# Side-chain swaps in a minibinder against a histidine phosphatase family protein

The binder covered a patch of loops, strands and helix on a histidine phosphatase family protein from Candidatus Uhrbacteria. This surface had a hydrophobic center of leucines and a phenylalanine, with basic side chains and an aspartate around it.

Target sequence: MKFHLVLSRHTQTHWNAQCRYSGQADVPLDDTGILQADDLGEKLSSHSLLFIYSSDLIRAVSTAQAIAKKQKLRIQVRTDMRLREVHAGEITGLTKTDADLRFPAPHFSTHHTEFDFRSIGGESALQVRGRLHDFFHDLASTHHDLVMTGPHILLMGHGSAFRHFLTHHGHVWNLPQGGFQIVTLDFPLRKEL

Starting binder, 63 residues: DIKDEMRAAIRFLKKNRKSLSPAERRLYLMFLRIYLREYRAQGGFDDEEESVRAFLDAEEEDE

Predicted structure:
């Protein structure tokens, strides 16, 4: 069962501009991010969206709201915390340089295939895959009548969580910050192990 | 709120009746039907559900 989705990443925050790990800290868009969100909304205005789901973190909600504003129909942004960024624990708020000095083990990098922040208060790769797997299956069940149609559902999320999930399931990663990628997921997805 | 989305879709379809292409009109009627099904799934079988159903029935007879 094939499901066509628009995946999007929130726009810039001040912590992004400083190269700091945001994790699940509720960092808002900066002034540049607000302008980028408006531009993203204009780019997506040619896509007829029926549903918009977002991470409940404010940077994602604000970006999703800018997209919703440009749609012909009024669309509510629906939040789901399973769409959140990886919880990076004590790395949260550190620059990449400071994080590497304080937490040098390779599994403390979101680019590591099996990252694991549990010893410092965060999430493992398995936990991130698990919550995204559950979200995508619930989405497909709820919206089964949109299966095989053009993309009418947008998911606003975060770079590390989406990259990990998509690449783990064999999808090409092509989703810039403040951009979007159309993906086709074939359900049921493989079990997260 | 799904009620707000249904109301907005009806207002949009009424306001743009002359300017929408037949394909566009079919698309937004499909969106309204999907919103109505979701409302029913949440237990919405009230005057709002009846009003949206009546609108959809009238739009089909105008085809």
């Amino acid at each position: 069962m094939k499901f066509h989705l628009v995946l999007s990443r929130h726009t810039q925050t001040h912590w992004n501009a400083q190269c700091r790990y945001s994790g699940q800290a509720d960092v808002p868009l900066d002034d540049t991010g607000i302008l980028q969100a408006d531009d993203l909304g204009e780019k997506l205005s040619s896509h007829s969206l029926l549903f918009i789901y977002s991470s409940d973190l404010i940077r994602a909600v604000s970006t999703a709201q800018a997209i919703a504003k440009k749609q012909k129909l009024r669309i509510q942004v629906r939040t789901d915390m399973r769409l959140r960024e990886v919880h990076a624990g004590e790395i949260t708020g550190l620059t990449k340089t400071d994080a590497d000095l304080r937490f040098p083990a390779p599994h403390f990098s979101t680019h590591h295939t099996e990252f694991d922040f549990r010893s410092i208060g965060g999430e493992s790769a398995l936990q991130v895959r698990g919550r995204l797997h559950d979200f995508f299956h619930d989405l497909a069940s709820t919206h089964h009548d949109l299966v095989m149609t053009g993309p009418h559902i947008l998911l606003m999320g975060h770079g590390s969580a989406f990259r990990h999930f998509l690449t783990h399931h064999g999808h090409v990663w092509n989703l810039p910050q403040g951009g979007f990628q159309i993906v086709t997921l074939d359900f049921p997805l493989r079990k997260e192990l | 709120d799904i009620k707000d989305e249904m109301r907005a879709a009806i207002r949009f379809l009424k306001k743009n009746r002359k300017s929408l292409s037949p394909a566009e009109r079919r698309l937004y009627l499909m969106f309204l039907r999907i919103y109505l099904r979701e409302y029913r799934a949440q237990g919405g079988f009230d005057d709002e559900e009846e009003s949206v159903r009546a609108f959809l029935d009238a739009e089909e007879e105008d085809e």

All structures and binding changes described here came from computer modelling, and none was measured in the lab.

In the starting model, helix 1 of the binder lay along the target's K72–Q76 loop, while helix 2 crossed target L50, F51 and L146. Each mutant was built on the running best and compared with it.

## The central patch and its flanks

Making F31W in binder helix 2 left predicted binding about where it was. F31 had rested against target S48, L49, L50, L73 and H152. The tryptophan contacted L50, F51 and L73 and hydrogen-bonded to the L50 backbone, but binder Y35 lost its own bond to that backbone, and binder E5 lost its salt bridge to target R78. Gains and losses apparently cancelled, and the starting design remained the running best.

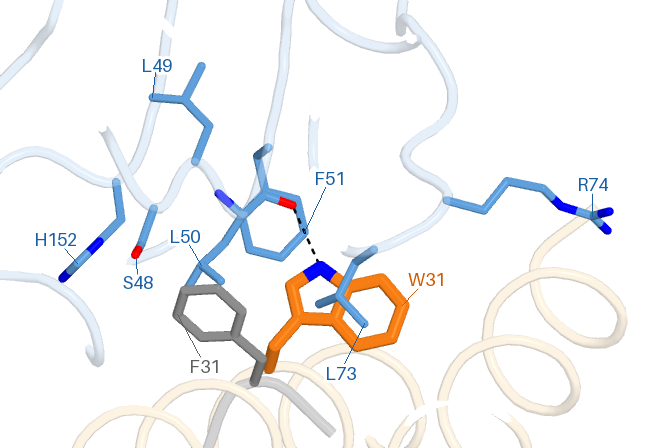
F31W near target L50, F51 and L73, with the old side chain in gray, the new one in orange and target residues in blue. Here and below, any dashes link polar atoms that lie close in one sampled model; the text follows the consensus of the predictions, so the two can differ.

With F12A in helix 1, the binder was expected to bind far less avidly. The phenyl ring had lain against target K72 and L73, and the mutant could not be placed on the target with confidence. A methyl group probably could not cover the leucine and the aliphatic part of the lysine as the ring had. The swap was dropped.

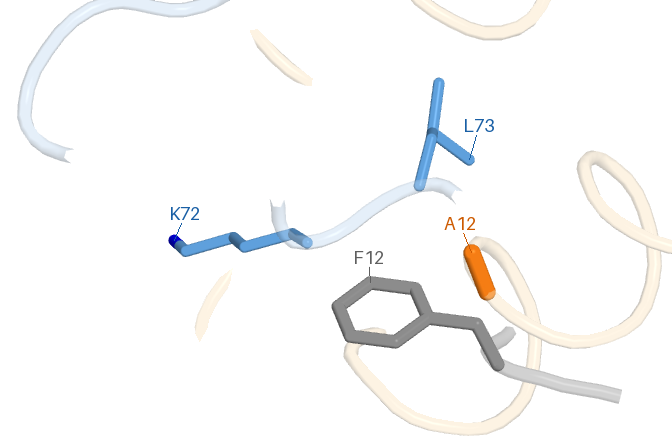
F12A beside target K72 and L73.

R37I in helix 2, against the running best, was predicted to be much weaker. The arginine had formed a salt bridge with target D145, and no reliable complex emerged with isoleucine. A short, uncharged side chain offered nothing to the carboxylate, which plausibly cost the binder an anchor. R37 was retained.

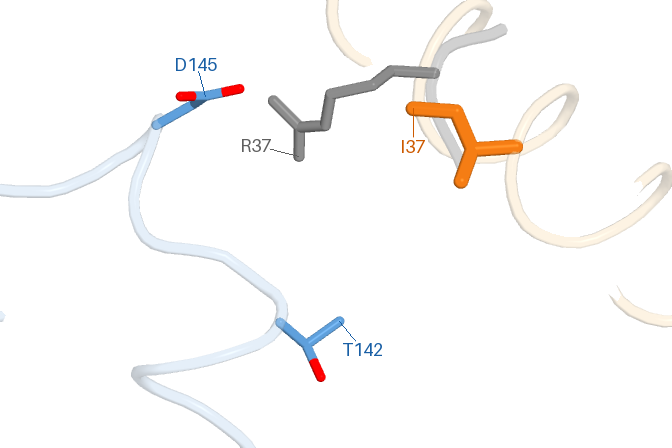
R37I with target T142 and D145.

Making I34T in helix 2 raised predicted binding. The isoleucine had touched target L50, F51 and L146, whereas threonine touched only F51, and the binder shifted on the surface. Binder L27 and Y28 gained contact with L50, F31 left S48 and L49, and E5 exchanged its salt bridge to target R78 for one to R74. The smaller side chain may have let the helix settle more favorably. This mutant became the running best.

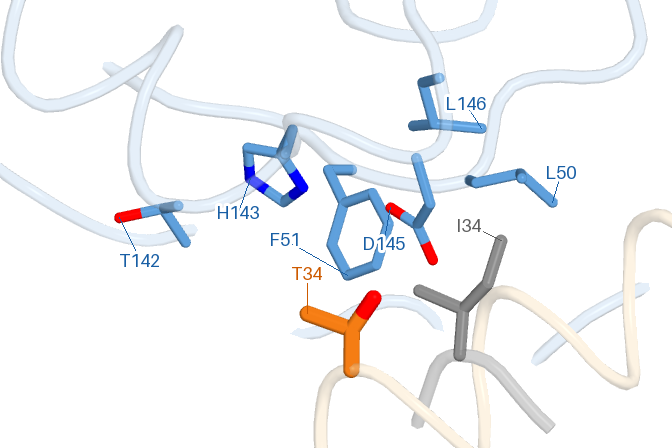
I34T among target L50, F51 and L146.

## The polar rim

With E5D in helix 1, the modelled binder bound less avidly. Glutamate had paired with target R74 and leaned on Q76. Aspartate kept the salt bridge and hydrogen-bonded to Q76, while binder A8 gained contact with R74. These contacts did not explain the decline, although the shorter side chain may have imposed a less favorable geometry. E5 stayed.

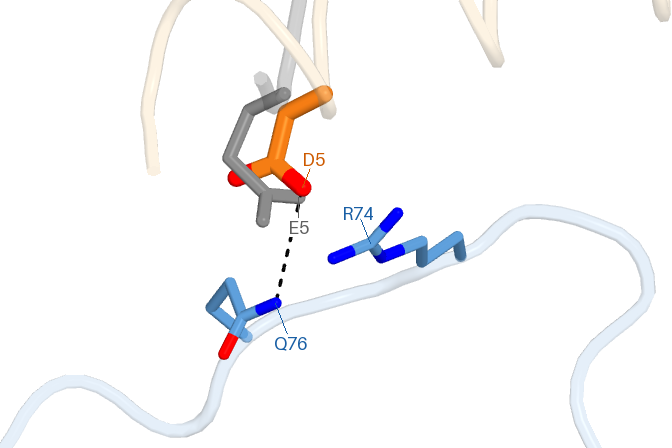
E5D next to target R74 and Q76.

R25L in helix 2 came out far weaker than the running best in the prediction. Neither residue made a lasting contact with the target, and binder Y35 even gained contact with target F51 and a hydrogen bond to R78. The interface therefore gave no explanation, leaving an effect on the binder's own fold or charge as a possibility. The swap was not kept.

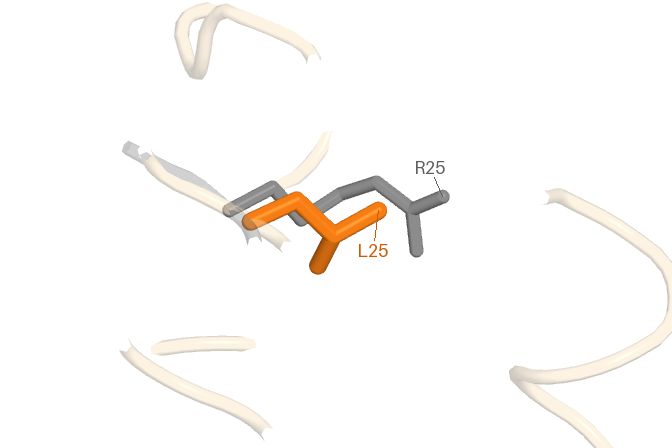
R25L, with no target residue near enough to be drawn.

Introducing R37H sharply lowered predicted binding. In the running best, the arginine both paired with target D145 and hydrogen-bonded to the backbone of T142. The histidine mutant had no dependable binding mode, suggesting that a shorter, mostly neutral side chain was inadequate here despite being polar. It was set aside.

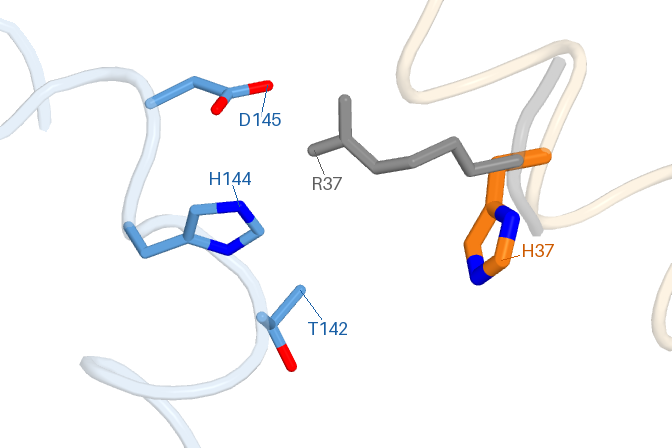
R37H near target T142, H144 and D145.

With R37L, the binder was likewise expected to bind much less avidly. Leucine could reproduce neither the D145 salt bridge nor the T142 hydrogen bond, and its placement on the target was uncertain. The three replacements together pointed to a need for arginine's reach and positive charge, and R37 again stayed.

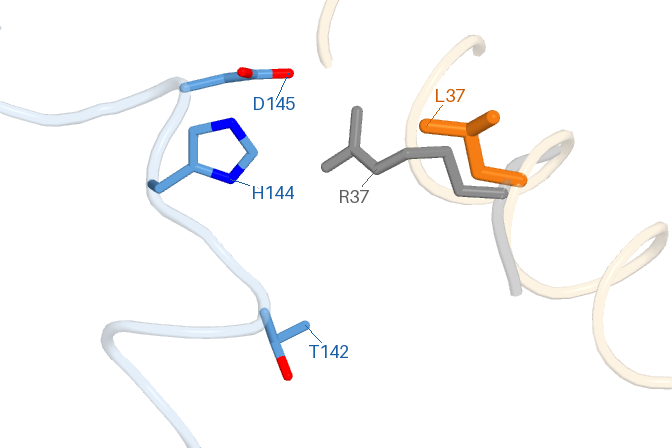
R37L near target T142, H144 and D145.

## Around target L50 and the K72–R74 loop

For Y28S in helix 2 versus the running best, computed binding was far weaker. The tyrosine had spanned target L50 and L73, and the serine mutant yielded no trustworthy pose. Serine retained a hydroxyl but presumably lacked the broad nonpolar face needed to cover two leucines. Y28 was kept.

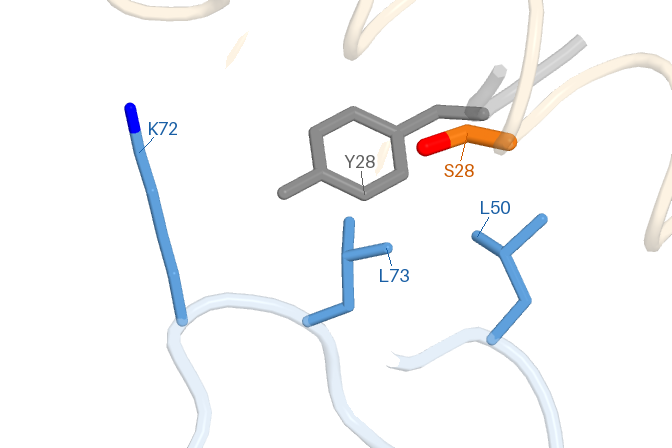
Y28S with target L50, K72 and L73.

Making F12E caused a large drop in predicted binding. The ring's contacts with target K72 and L73 gave way to a complex that could not be modelled confidently. Glutamate might in principle have paired with the lysine, but this result, like that for alanine, suggested that the site depended on nonpolar packing. The mutant was discarded.

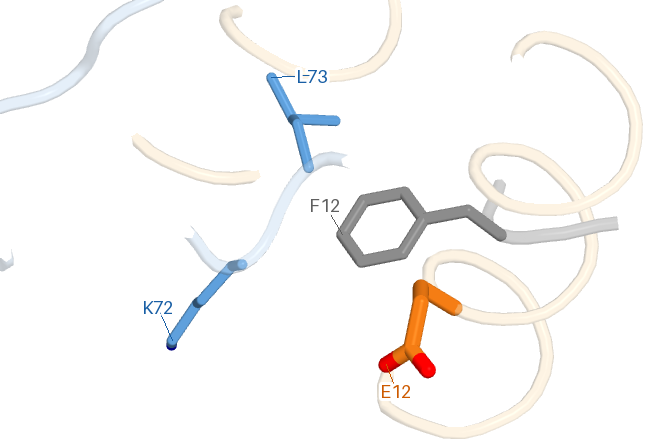
F12E beside target K72 and L73.

With F31R, the binder was predicted to bind more avidly. Arginine preserved the phenylalanine's contacts with target L50, F51 and L73 and added a hydrogen bond to the R74 backbone. Binder Y35 also gained contact with F51, and R37 with target H144. The aliphatic stem seemed to supply packing while the tip reached a backbone acceptor, although tryptophan had shown that a hydrogen bond alone did not ensure a gain. This mutant became the running best.

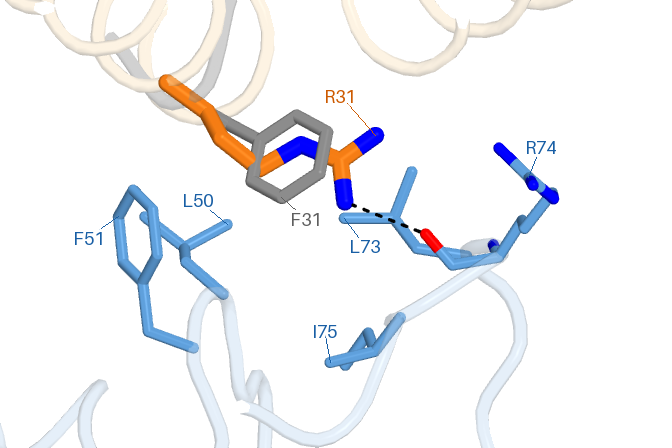
F31R among target L50, F51, L73 and R74.

E24Q, M30I and R31H, made together in helix 2, gave stronger predicted binding than the running best. Q24 lost the salt bridge that glutamate had made with target K72, and had no persistent contact of its own. I30 kept the methionine's contact with target L146 but not with D145. H31 still lay against L50, F51 and L73, and hydrogen-bonded to the backbone of L50 instead of R74, while binder Y35 left F51. No single swap could be credited, but the K72 salt bridge appeared dispensable in this combination. All three were carried forward in the new running best.

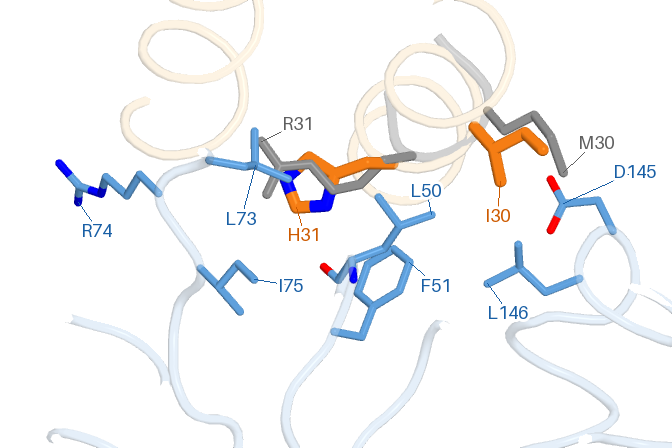
R31H and M30I with target L50, F51, L73, R74, D145 and L146.

Adding A8N in helix 1 increased predicted binding. Alanine had simply rested against target R74, and asparagine kept that contact while hydrogen-bonding to the R74 backbone. Its small amide probably suited the loop by engaging an available main-chain group without crowding it. The mutant took over as the running best.

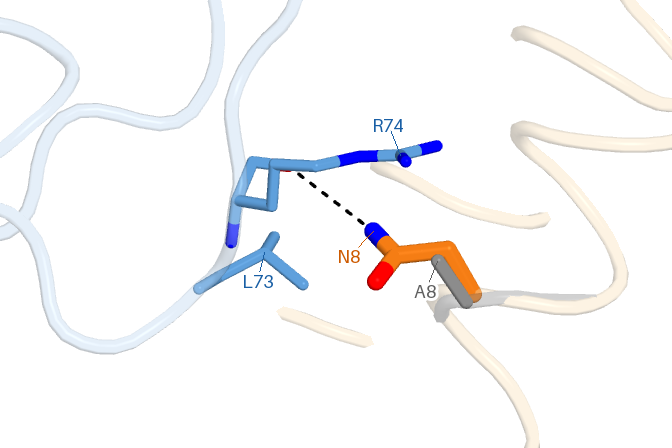
A8N beside target L73 and R74.

With F12Y, the modelled binder bound far less avidly. Tyrosine contacted target K72 and L73 just as phenylalanine had, but binder N8 lost its hydrogen bond to the R74 backbone. The added hydroxyl may have nudged helix 1 or been poorly accommodated, although the contacts hardly accounted for so large a loss. F12 was retained.

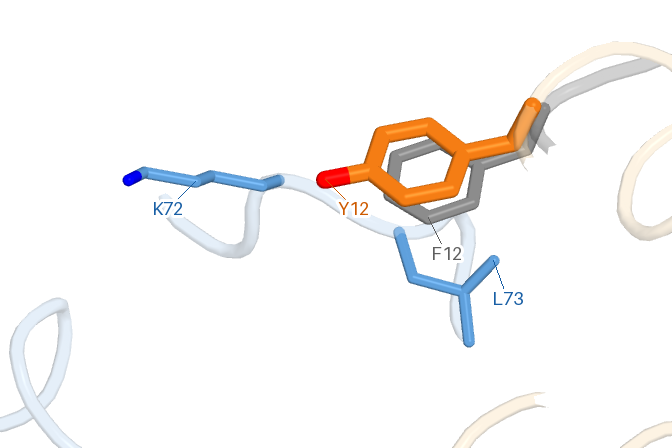
F12Y beside target K72 and L73.

H31I, set against the running best, was computed to be much weaker. Isoleucine still touched target L50, F51 and L73 but could not hydrogen-bond to the L50 backbone. The binder also lost the salt bridge from E5 to target R74 and the contact of Y35 with R78. Because phenylalanine had been tolerated without such a hydrogen bond, isoleucine's branched shape may also have mattered. H31 stayed.

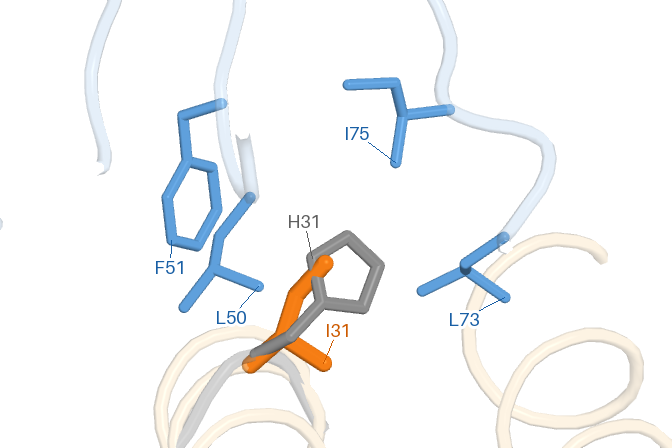
H31I among target L50, F51 and L73.

## The interface as a whole

The best design overall carried A8N, E24Q, M30I, F31H (by way of arginine) and I34T. Its predicted binding was far stronger than that of the starting design, and its interface was modelled with confidence.

Final binder: DIKDEMRNAIRFLKKNRKSLSPAQRRLYLIHLRTYLREYRAQGGFDDEEESVRAFLDAEEEDE

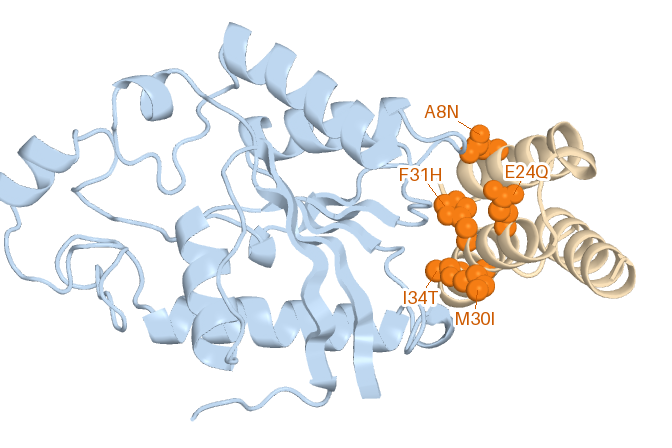
The final complex, with the target in pale blue, the binder in pale orange and side chains that differ from the start as orange spheres.

The predictions favored aromatic cover over target K72, L73 and L50, supplied by phenylalanine at binder position 12 and tyrosine at 28. At position 31, they favored arginine or, alongside two other swaps, histidine, each of which packed on L50, F51 and L73 while hydrogen-bonding to the target backbone. Threonine was preferred to the bulkier isoleucine at 34, beside F51.

Around this center, the models favored arginine at binder position 37 for target D145 and T142, and asparagine at 8 and glutamate at 5 for R74. Binder E38 paired with target R78 in both the starting and final designs, but was never varied. The swaps to avoid, on these predictions, were alanine, glutamate or tyrosine at 12, serine at 28, isoleucine at 31, aspartate at 5, shorter neutral residues at 37, and leucine at 25, even though that position had no stable contact with the target.